Client: My target is flagellar protein D from Paenibacillus, or possibly one domain of it: MISVTRLNGSPMWLNALLVEMVEENPDTYITLVTGKRLIVLEKADEVIAKIRDYNKDIGANSATIKVQTLEELS

My starting binder is this nanobody: QVQLQESGGGLVQAGGSLRLSCTTSGFADKRIVLSWFRQAPGEEREFVGAIMSGSSATDYADSVKGRFTISRDNAKNTFYLQMNSLKTEDTAVYYCAAIDLDRFSSSGPYYYWGQGTQVTVSS

A model of the two together, with the target as the first chain:
Amino acid sequence: MISVTRLNGSPMWLNALLVEMVEENPDTYITLVTGKRLIVLEKADEVIAKIRDYNKDIGANSATIKVQTLEELS
Amino acid sequence: QVQLQESGGGLVQAGGSLRLSCTTSGFADKRIVLSWFRQAPGEEREFVGAIMSGSSATDYADSVKGRFTISRDNAKNTFYLQMNSLKTEDTAVYYCAAIDLDRFSSSGPYYYWGQGTQVTVSS
């Protein structure tokens, strides 16, 4: 989950795996794979950094699992 | 220096309309969220609505949806709250407030506040 802020100032947490697109024109819009489109107060580069950090955590865990699984099978 | 100044408050009959203005300074070329809040005596301050300076996207509290509209002048330094179909429950001090989106990223929203303008809706 990544944290973002609604137009009314309230916090919201998004599933980073469901983010399809981040646009800045000039305000930041997030499009989810469901087709839902959200405006958030964070700049696009902050949203992208949060997604990147989340993906690193998942990628690191996935790489660990894959290496261990290959050793177990062989 | 950041400043926000409200104007346009006054006495109005129920069912009537009133337009509030908020003039901003110190936000030259910055992206901001301009918000309206209100506070009735003995109540907590209540979110009314907001507009993003860039896209003009808006959001409103459920209690005012369809009756209140936030807009911006062509010079982009004055914001309006058009209040239609006013009810006695809308009686409050109305505040404009701004978030500087360039300073937003680390601590959540920090509002710069105006001094407020009284709106009184009589039956």
């Amino acid at each position: 989950m990544i944290s973002v802020t609604r137009l009314n100032g309230s916090p919201m947490w998004l599933n980073a795996l469901l983010v399809e697109m981040v646009e800045e024109n000039p305000d930041t819009y997030i499009t989810l794979v469901t087709g839902k489109r959200l405006i958030v107060l964070e700049k696009a580069d902050e949203v992208i950094a949060k997604i990147r950090d989340y993906n690193k955590d998942i990628g690191a865990n996935s790489a660990t699992i894959k290496v261990q699984t290959l050793e177990e099978l062989s | 220096q950041v400043q926000l100044q409200e104007s346009g408050g006054g006495l109005v009959q129920a069912g009537g309309s009133l337009r509030l203005s908020c003039t901003t300074s110190g936000f030259a070329d910055k992206r901001i969220v301009l918000s309206w809040f209100r506070q009735a005596p003995g109540e907590e301050r209540e979110f009314v609505g907001a507009i993003m300076s860039g896209s003009s996207a808006t959001d409103y509290a459920d209690s005012v949806k369809g009756r209140f509209t936030i807009s911006r002048d062509n010079a982009k330094n004055t914001f309006y709250l058009q209040m239609n179909s006013l009810k006695t429950e809308d009686t409050a001090v109305y505040y404009c407030a701004a978030i500087d989106l360039d300073r937003f990223s680390s601590s959540g929203p920090y509002y710069y506040w105006g001094q407020g303008t009284q709106v009184t809706v009589s039956s």

Where do they meet?

Consultant: The site includes the target's hydrophobic L7 and L41 and its charged D27 and K43, all in loops. The nanobody approaches with its three binding loops, CDR1 to CDR3, and framework residue F47. Numbering is sequential along each chain, with no antibody scheme. Every structure and every effect on binding here is computed, not measured.

Client: In CDR2, G54 grazes target P26 and D27. In CDR3, D102 forms a salt bridge with target K43, and F104 rests against target T5, L41 and E42. Does G54H/D102Q/F104K make a better or a worse binder?

Consultant: A far worse one, by prediction, with no reliable pose. Losing a charge pair and an aromatic contact could explain it, though the edits cannot be separated. The start remains the working design.

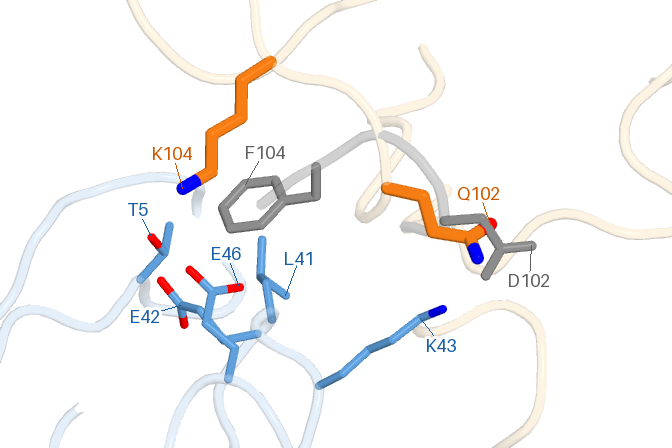
F104K and D102Q are overlaid on the earlier pose near target T5, L41, E42 and K43, with old side chains gray, new ones orange and target residues blue. Each close-up shows one of several predicted models, with close polar atoms joined by dashes; the text counts only contacts that most of the models share.

Client: S55 in CDR2 hydrogen-bonds to target D27. In CDR3, L101 leans on target L41, and Y111 skims target N8 and G9. How does S55M/L101I/Y111H compare?

Consultant: It is predicted to underperform, and its placement is uncertain. Methionine lacks serine's hydroxyl, which may weaken the hold on target D27.

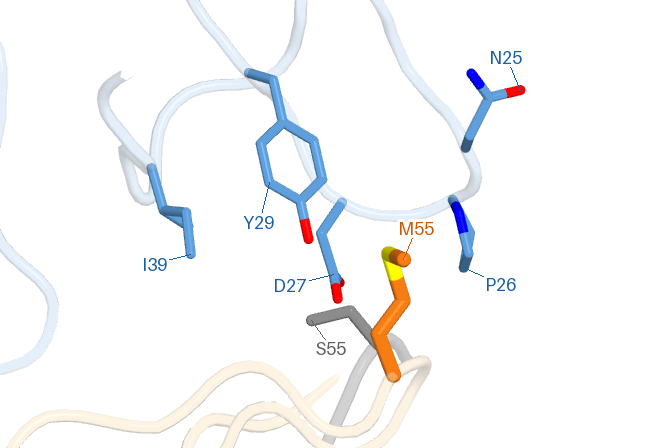
S55M is shown near target N25, P26 and D27.

Client: V33 in CDR1 touches target L7 and L41, and A50 in CDR2 touches that same L7. Does V33L/A50H enhance binding?

Consultant: No, predicted binding falls sharply, leaving no trustworthy pose. Enlarging both residues might crowd target L7.

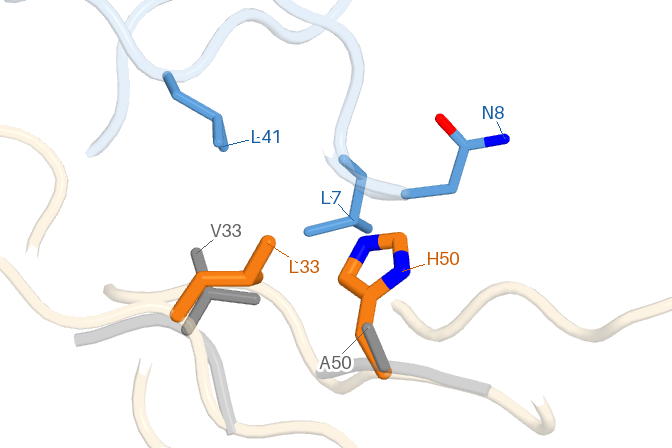
V33L and A50H are overlaid on the earlier pose beside target L7, N8 and L41.

Client: I99 in CDR3 just reaches target L41, while F104 covers target T5, L41 and E42. Is I99L/F104E better or worse?

Consultant: Far worse, as modelled. The new contacts are unresolved, but glutamate seems a poor substitute for a ring lying against a leucine and another glutamate.

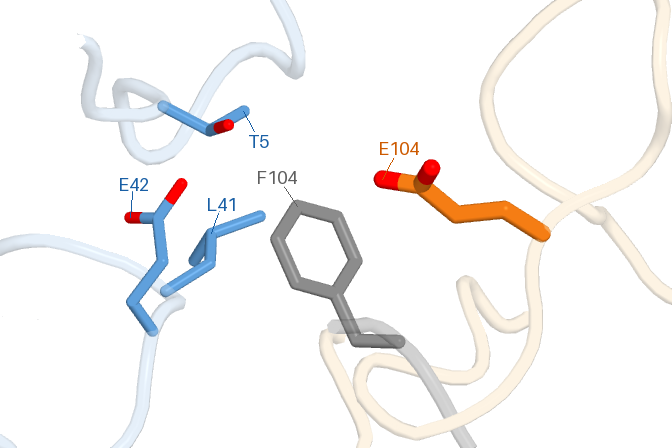
F104E is overlaid on the earlier pose beside target T5, L41 and E42.

Client: R31 in CDR1 lies against target P26 and forms a salt bridge with target D27. L101 and F104 both meet target L41. How does R31F/L101V/F104Y fare?

Consultant: It is expected to fall far short, with no dependable pose. Phenylalanine cannot keep the salt bridge, and the other edits may disturb packing around target L41.

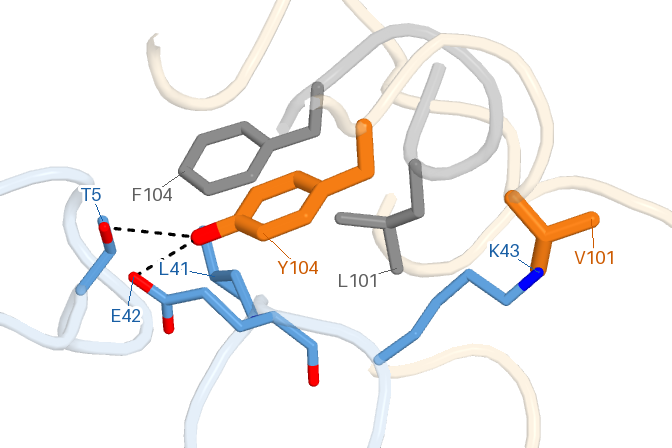
F104Y and L101V appear with target T5, L41, E42 and K43.

Client: V33 contacts target L7 and L41. In CDR3, S105 has no steady partner and P109 sits against target G9. Does V33L/S105T/P109K enhance binding?

Consultant: Yes, predicted binding improves, and this becomes the working design. L33 keeps the same partners, T105 brushes target E46, and K109 hydrogen-bonds to the backbone of target G9. Elsewhere, D102 gains a backbone hydrogen bond with target K43, S106 gains hydrogen bonds with target E42 and E46, and A50 loses its packing against target L7. Fuller hydrophobic packing or a resettled CDR3 could be responsible, but no edit earns individual credit.

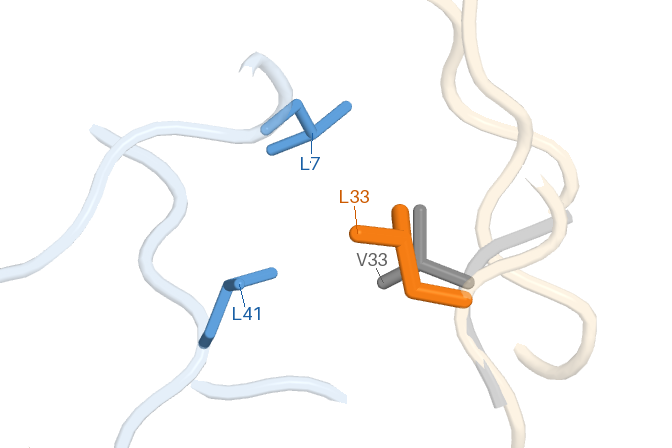
V33L is shown beside target L7 and L41.

Client: R31 pairs with target D27, and L33 meets target L7 and L41. Is R31F/L33V better or worse?

Consultant: Far worse in the prediction, without a credible pose. Valine was compatible with the starting interface, so suspicion falls mainly on removing arginine's charge.

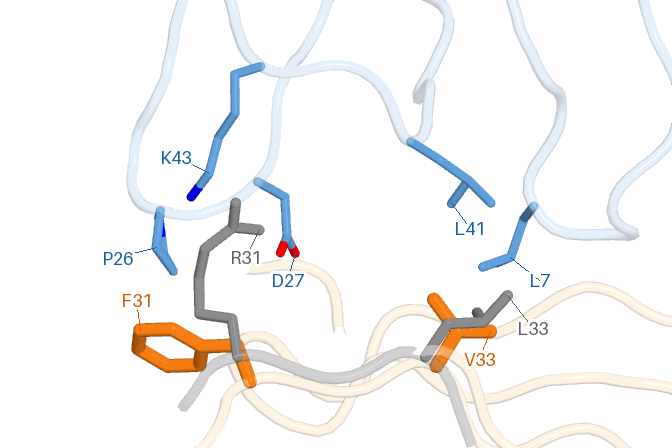
L33V and R31F appear with target L7, P26, D27 and L41.

Client: S55 hydrogen-bonds to target D27, including a backbone bond. How does S55Y alone compare?

Consultant: It is predicted to underperform the working design. Y55 lies against target N25 and P26 and hydrogen-bonds to the backbone of that N25, but its bonds to target D27 are gone. Tyrosine's hydroxyl probably reaches too far to do serine's job, and the new contacts apparently do not compensate.

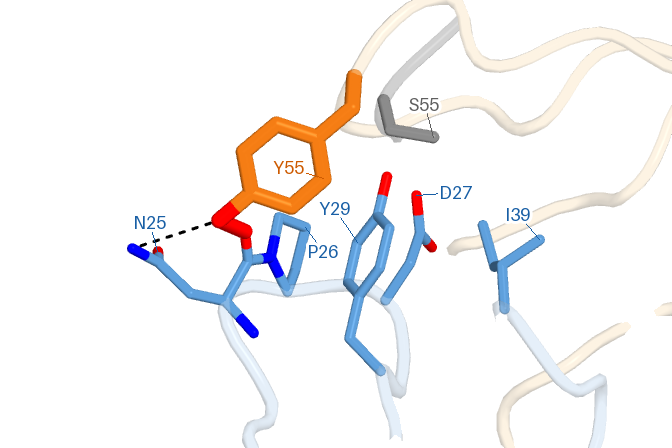
S55Y is shown near target N25, P26 and D27.

Client: K109 bonds to the backbone of target G9. Does K109S enhance binding?

Consultant: No, predicted binding is about the same, so K109 stays. S109 has no steady contact, and S106 loses its bond to target E42. Neither lost bond seems essential here.

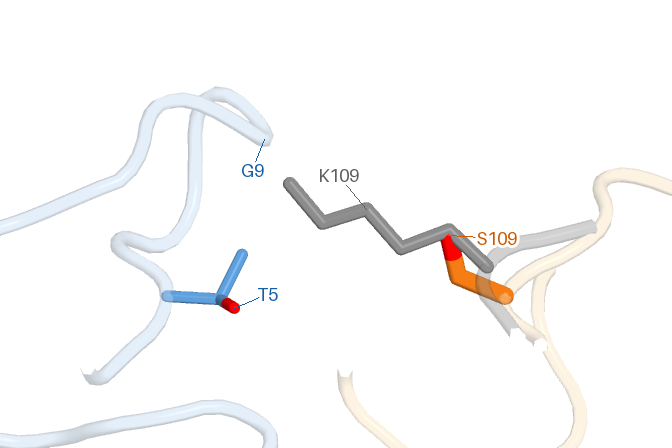
K109S is shown beside target T5 and G9.

Client: R31 and S55 both engage target D27, and D102 has its backbone bond with target K43. Is R31K/S55G/D102K better or worse?

Consultant: Worse, as computed, and the pose is uncertain. Glycine removes a hydroxyl, K31 may not reproduce arginine's geometry, and K102 could repel target K43.

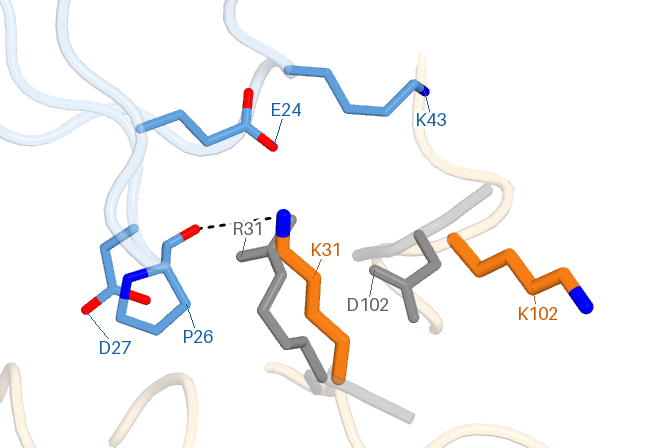
R31K and D102K appear with target P26, D27 and K43.

Client: R31 pairs with target D27, while L33 and F104 share target L41. How does R31D/L33I/F104Y fare?

Consultant: It is expected to underperform badly. No reliable pose emerges, but repulsion between D31 and target D27 is a plausible contributor.

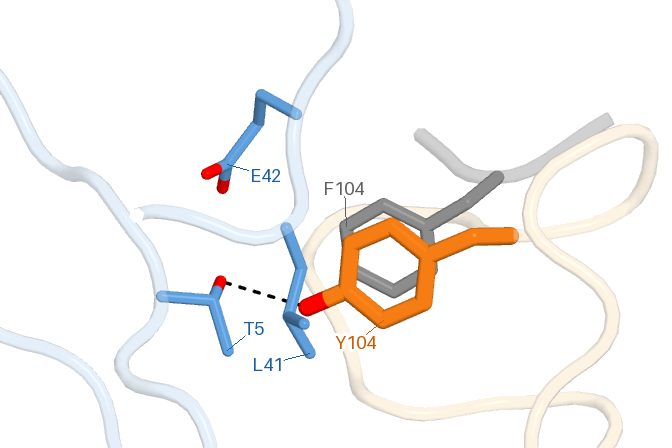
F104Y is shown beside target T5, L41 and E42.

Client: A50 now only grazes target L7, G54 skims target P26 and D27, and K109 bonds to target G9. Does A50W/G54F/K109Q enhance binding?

Consultant: No, modelled binding drops steeply, with no clear placement. Since position 109 tolerates serine, the likelier problem is putting large rings where CDR2 has tiny residues.

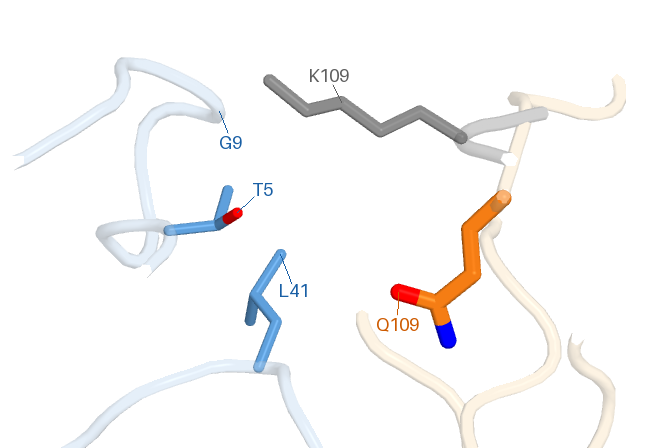
K109Q is overlaid on the earlier pose near target T5, G9 and L41.

Client: L33 touches target L7 and L41, D102 bonds with target K43, and S106 in CDR3 hydrogen-bonds to target E42, E46 and K50. Is L33K/D102S/S106I better or worse?

Consultant: Far worse, by prediction, with contacts unresolved. A charge facing leucines and the loss of a hydroxyl facing charged residues could both hurt.

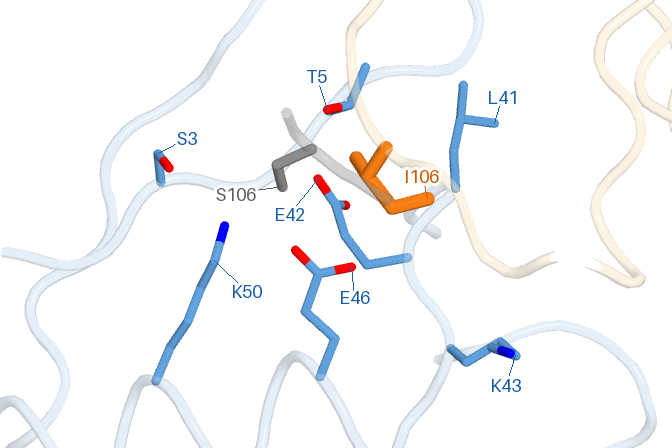
S106I is overlaid on the earlier pose near target E42, E46 and K50.

Client: L33 spans target L7 and L41, and Y111 lightly touches target N8 and G9. How does L33V/Y111D compare?

Consultant: It is predicted to underperform. V33 retains only target L41, and D111 has no steady partner. Y110 gains a hydrogen bond to the backbone of target L7, but M52 loses target L41, and D102 and S106 lose their backbone bonds with target K43 and E46. Leucine's extra reach may matter, although the new charge could share the blame.

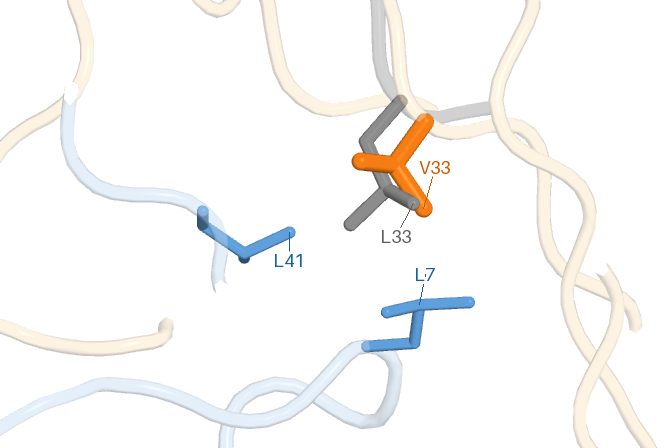
L33V is shown beside target L7 and L41.

Client: S106 hydrogen-bonds to target E42, and to E46 and K50 on the target's helix. Does S106T enhance binding?

Consultant: Yes, it enhances predicted binding and joins the working design. T106 keeps those bonds and also packs against target E42. Threonine's added methyl group probably improves the fit while its hydroxyl preserves the polar network.

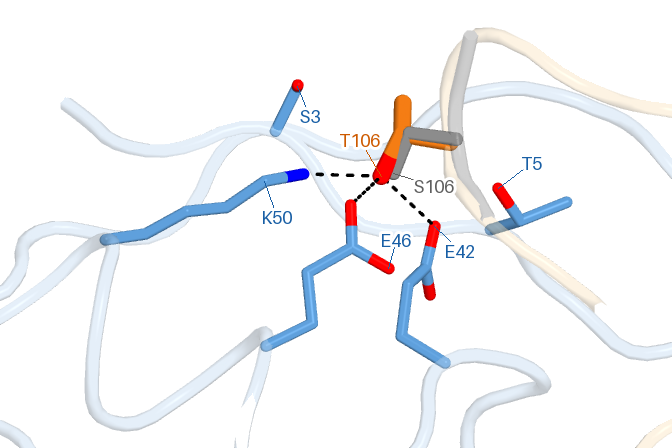
S106T is shown near target E42, E46 and K50.

Client: A28 in CDR1 has no steady contact, and G54 only skims target P26 and D27. Is A28T/G54A better or worse?

Consultant: Better, as modelled, and both edits carry forward. A54 settles against target P26, while T28 still lacks a partner. Alanine may fill a small gap, though an indirect contribution from T28 remains possible.

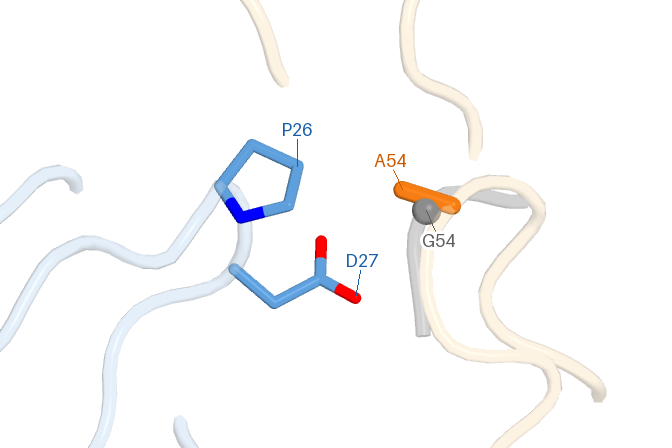
G54A is shown beside target P26 and D27.

Client: L33 and F104 share target L41, and T106 bonds to target E42, E46 and K50. How does L33A/F104M/T106V fare?

Consultant: It is expected to fall far behind, with no convincing pose. Alanine shortens a hydrophobic side chain, methionine removes a ring, and valine mimics threonine's shape without its hydroxyl. Any of these could contribute.

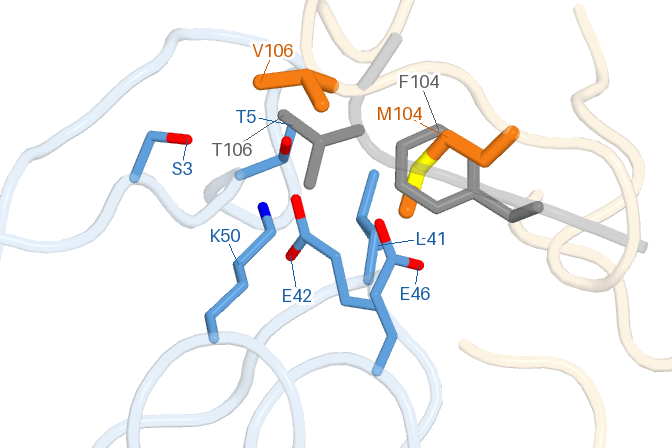
F104M and T106V appear with target T5, L41, E42, E46 and K50.

Client: A54 touches target P26, T106 engages target E42, E46 and K50, and K109 bonds to target G9. Does A54S/T106P/K109P enhance binding?

Consultant: No, it greatly reduces predicted binding. S54 keeps target P26 and adds a hydrogen bond to target D27, but P106 and P109 merely graze target E46 and G9, respectively. D102 also loses its backbone bond with target K43. The main cost is probably P106, since proline has neither a hydroxyl nor a backbone NH to donate.

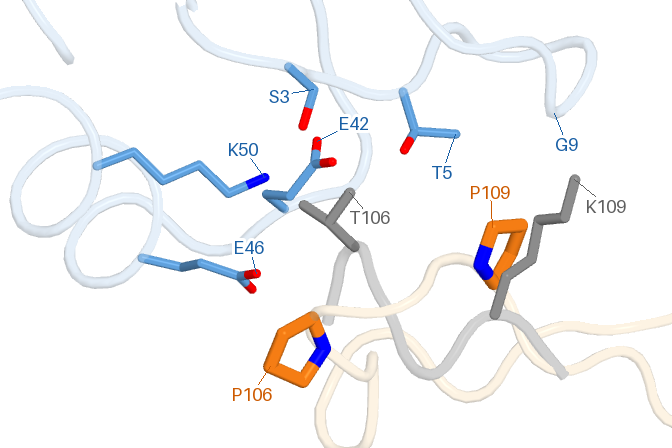
T106P and K109P appear with target G9, E42, E46 and K50.

Client: D102 bonds with target K43, F104 covers target T5, L41 and E42, and T106 bonds to target E42, E46 and K50. Is D102Q/F104W/T106Q better or worse?

Consultant: Far worse, by prediction. W104 keeps the same partners and F47 gains target L7, but Q102 scarcely reaches target K43. Q106 bonds to target S3 and K50, giving up target E42 and E46. Glutamine may be too long for that niche, although its effect is not isolated.

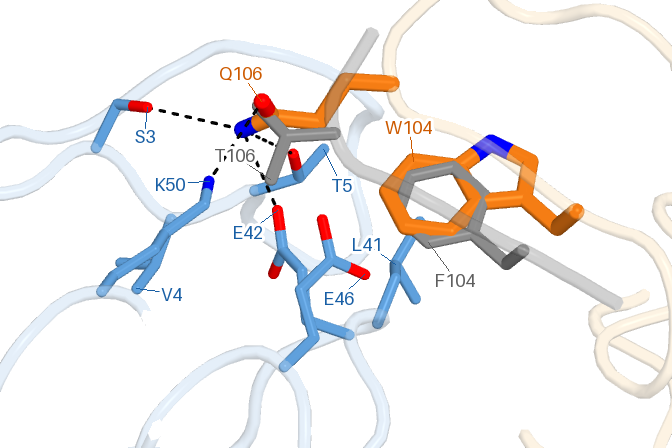
T106Q and F104W appear with target S3, T5, L41, E42, E46 and K50.

Client: Which design comes out best overall?

Consultant: The one carrying A28T/V33L/G54A/S105T/S106T/P109K. It is predicted to bind far better than the start, with moderate confidence in its interface: QVQLQESGGGLVQAGGSLRLSCTTSGFTDKRILLSWFRQAPGEEREFVGAIMSASSATDYADSVKGRFTISRDNAKNTFYLQMNSLKTEDTAVYYCAAIDLDRFTTSGKYYYWGQGTQVTVSS

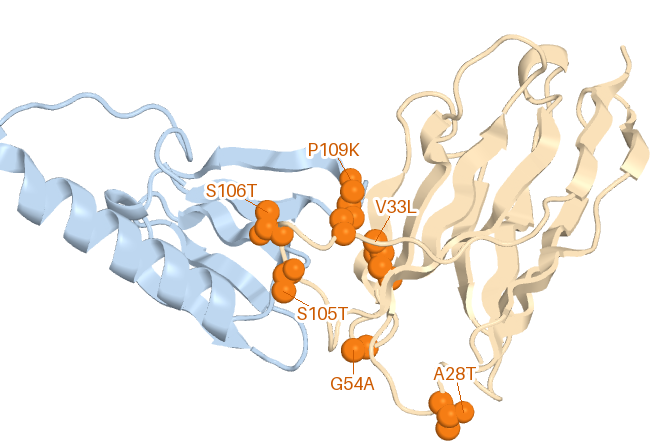
The whole final complex shows the target in pale blue and the binder in pale orange, with side chains that differ from the start as orange spheres.

Client: So what does this target want from a binder?

Consultant: The predictions favor a hydrophobic center, with L33, M52, L101 and F104 covering the patch around target L7 and L41. At target P26 and D27, they favor positively charged R31, small A54 and the short hydroxyl side chain of S55. On the CDR3 side, they favor D102 beside target K43 and a compact hydroxyl residue facing target E42, E46 and K50, with T106 preferred over serine. Position 109 accepts lysine or serine.

They argue against tyrosine at binder position 55, and apparently against bulk at 50 and 54, charge at 33 or 104, and losing the positive charge at 31 or the hydroxyl at 106. Only positions 55, 106 and 109 have evidence from single edits, so the other preferences are inferred from contacts and combined edits.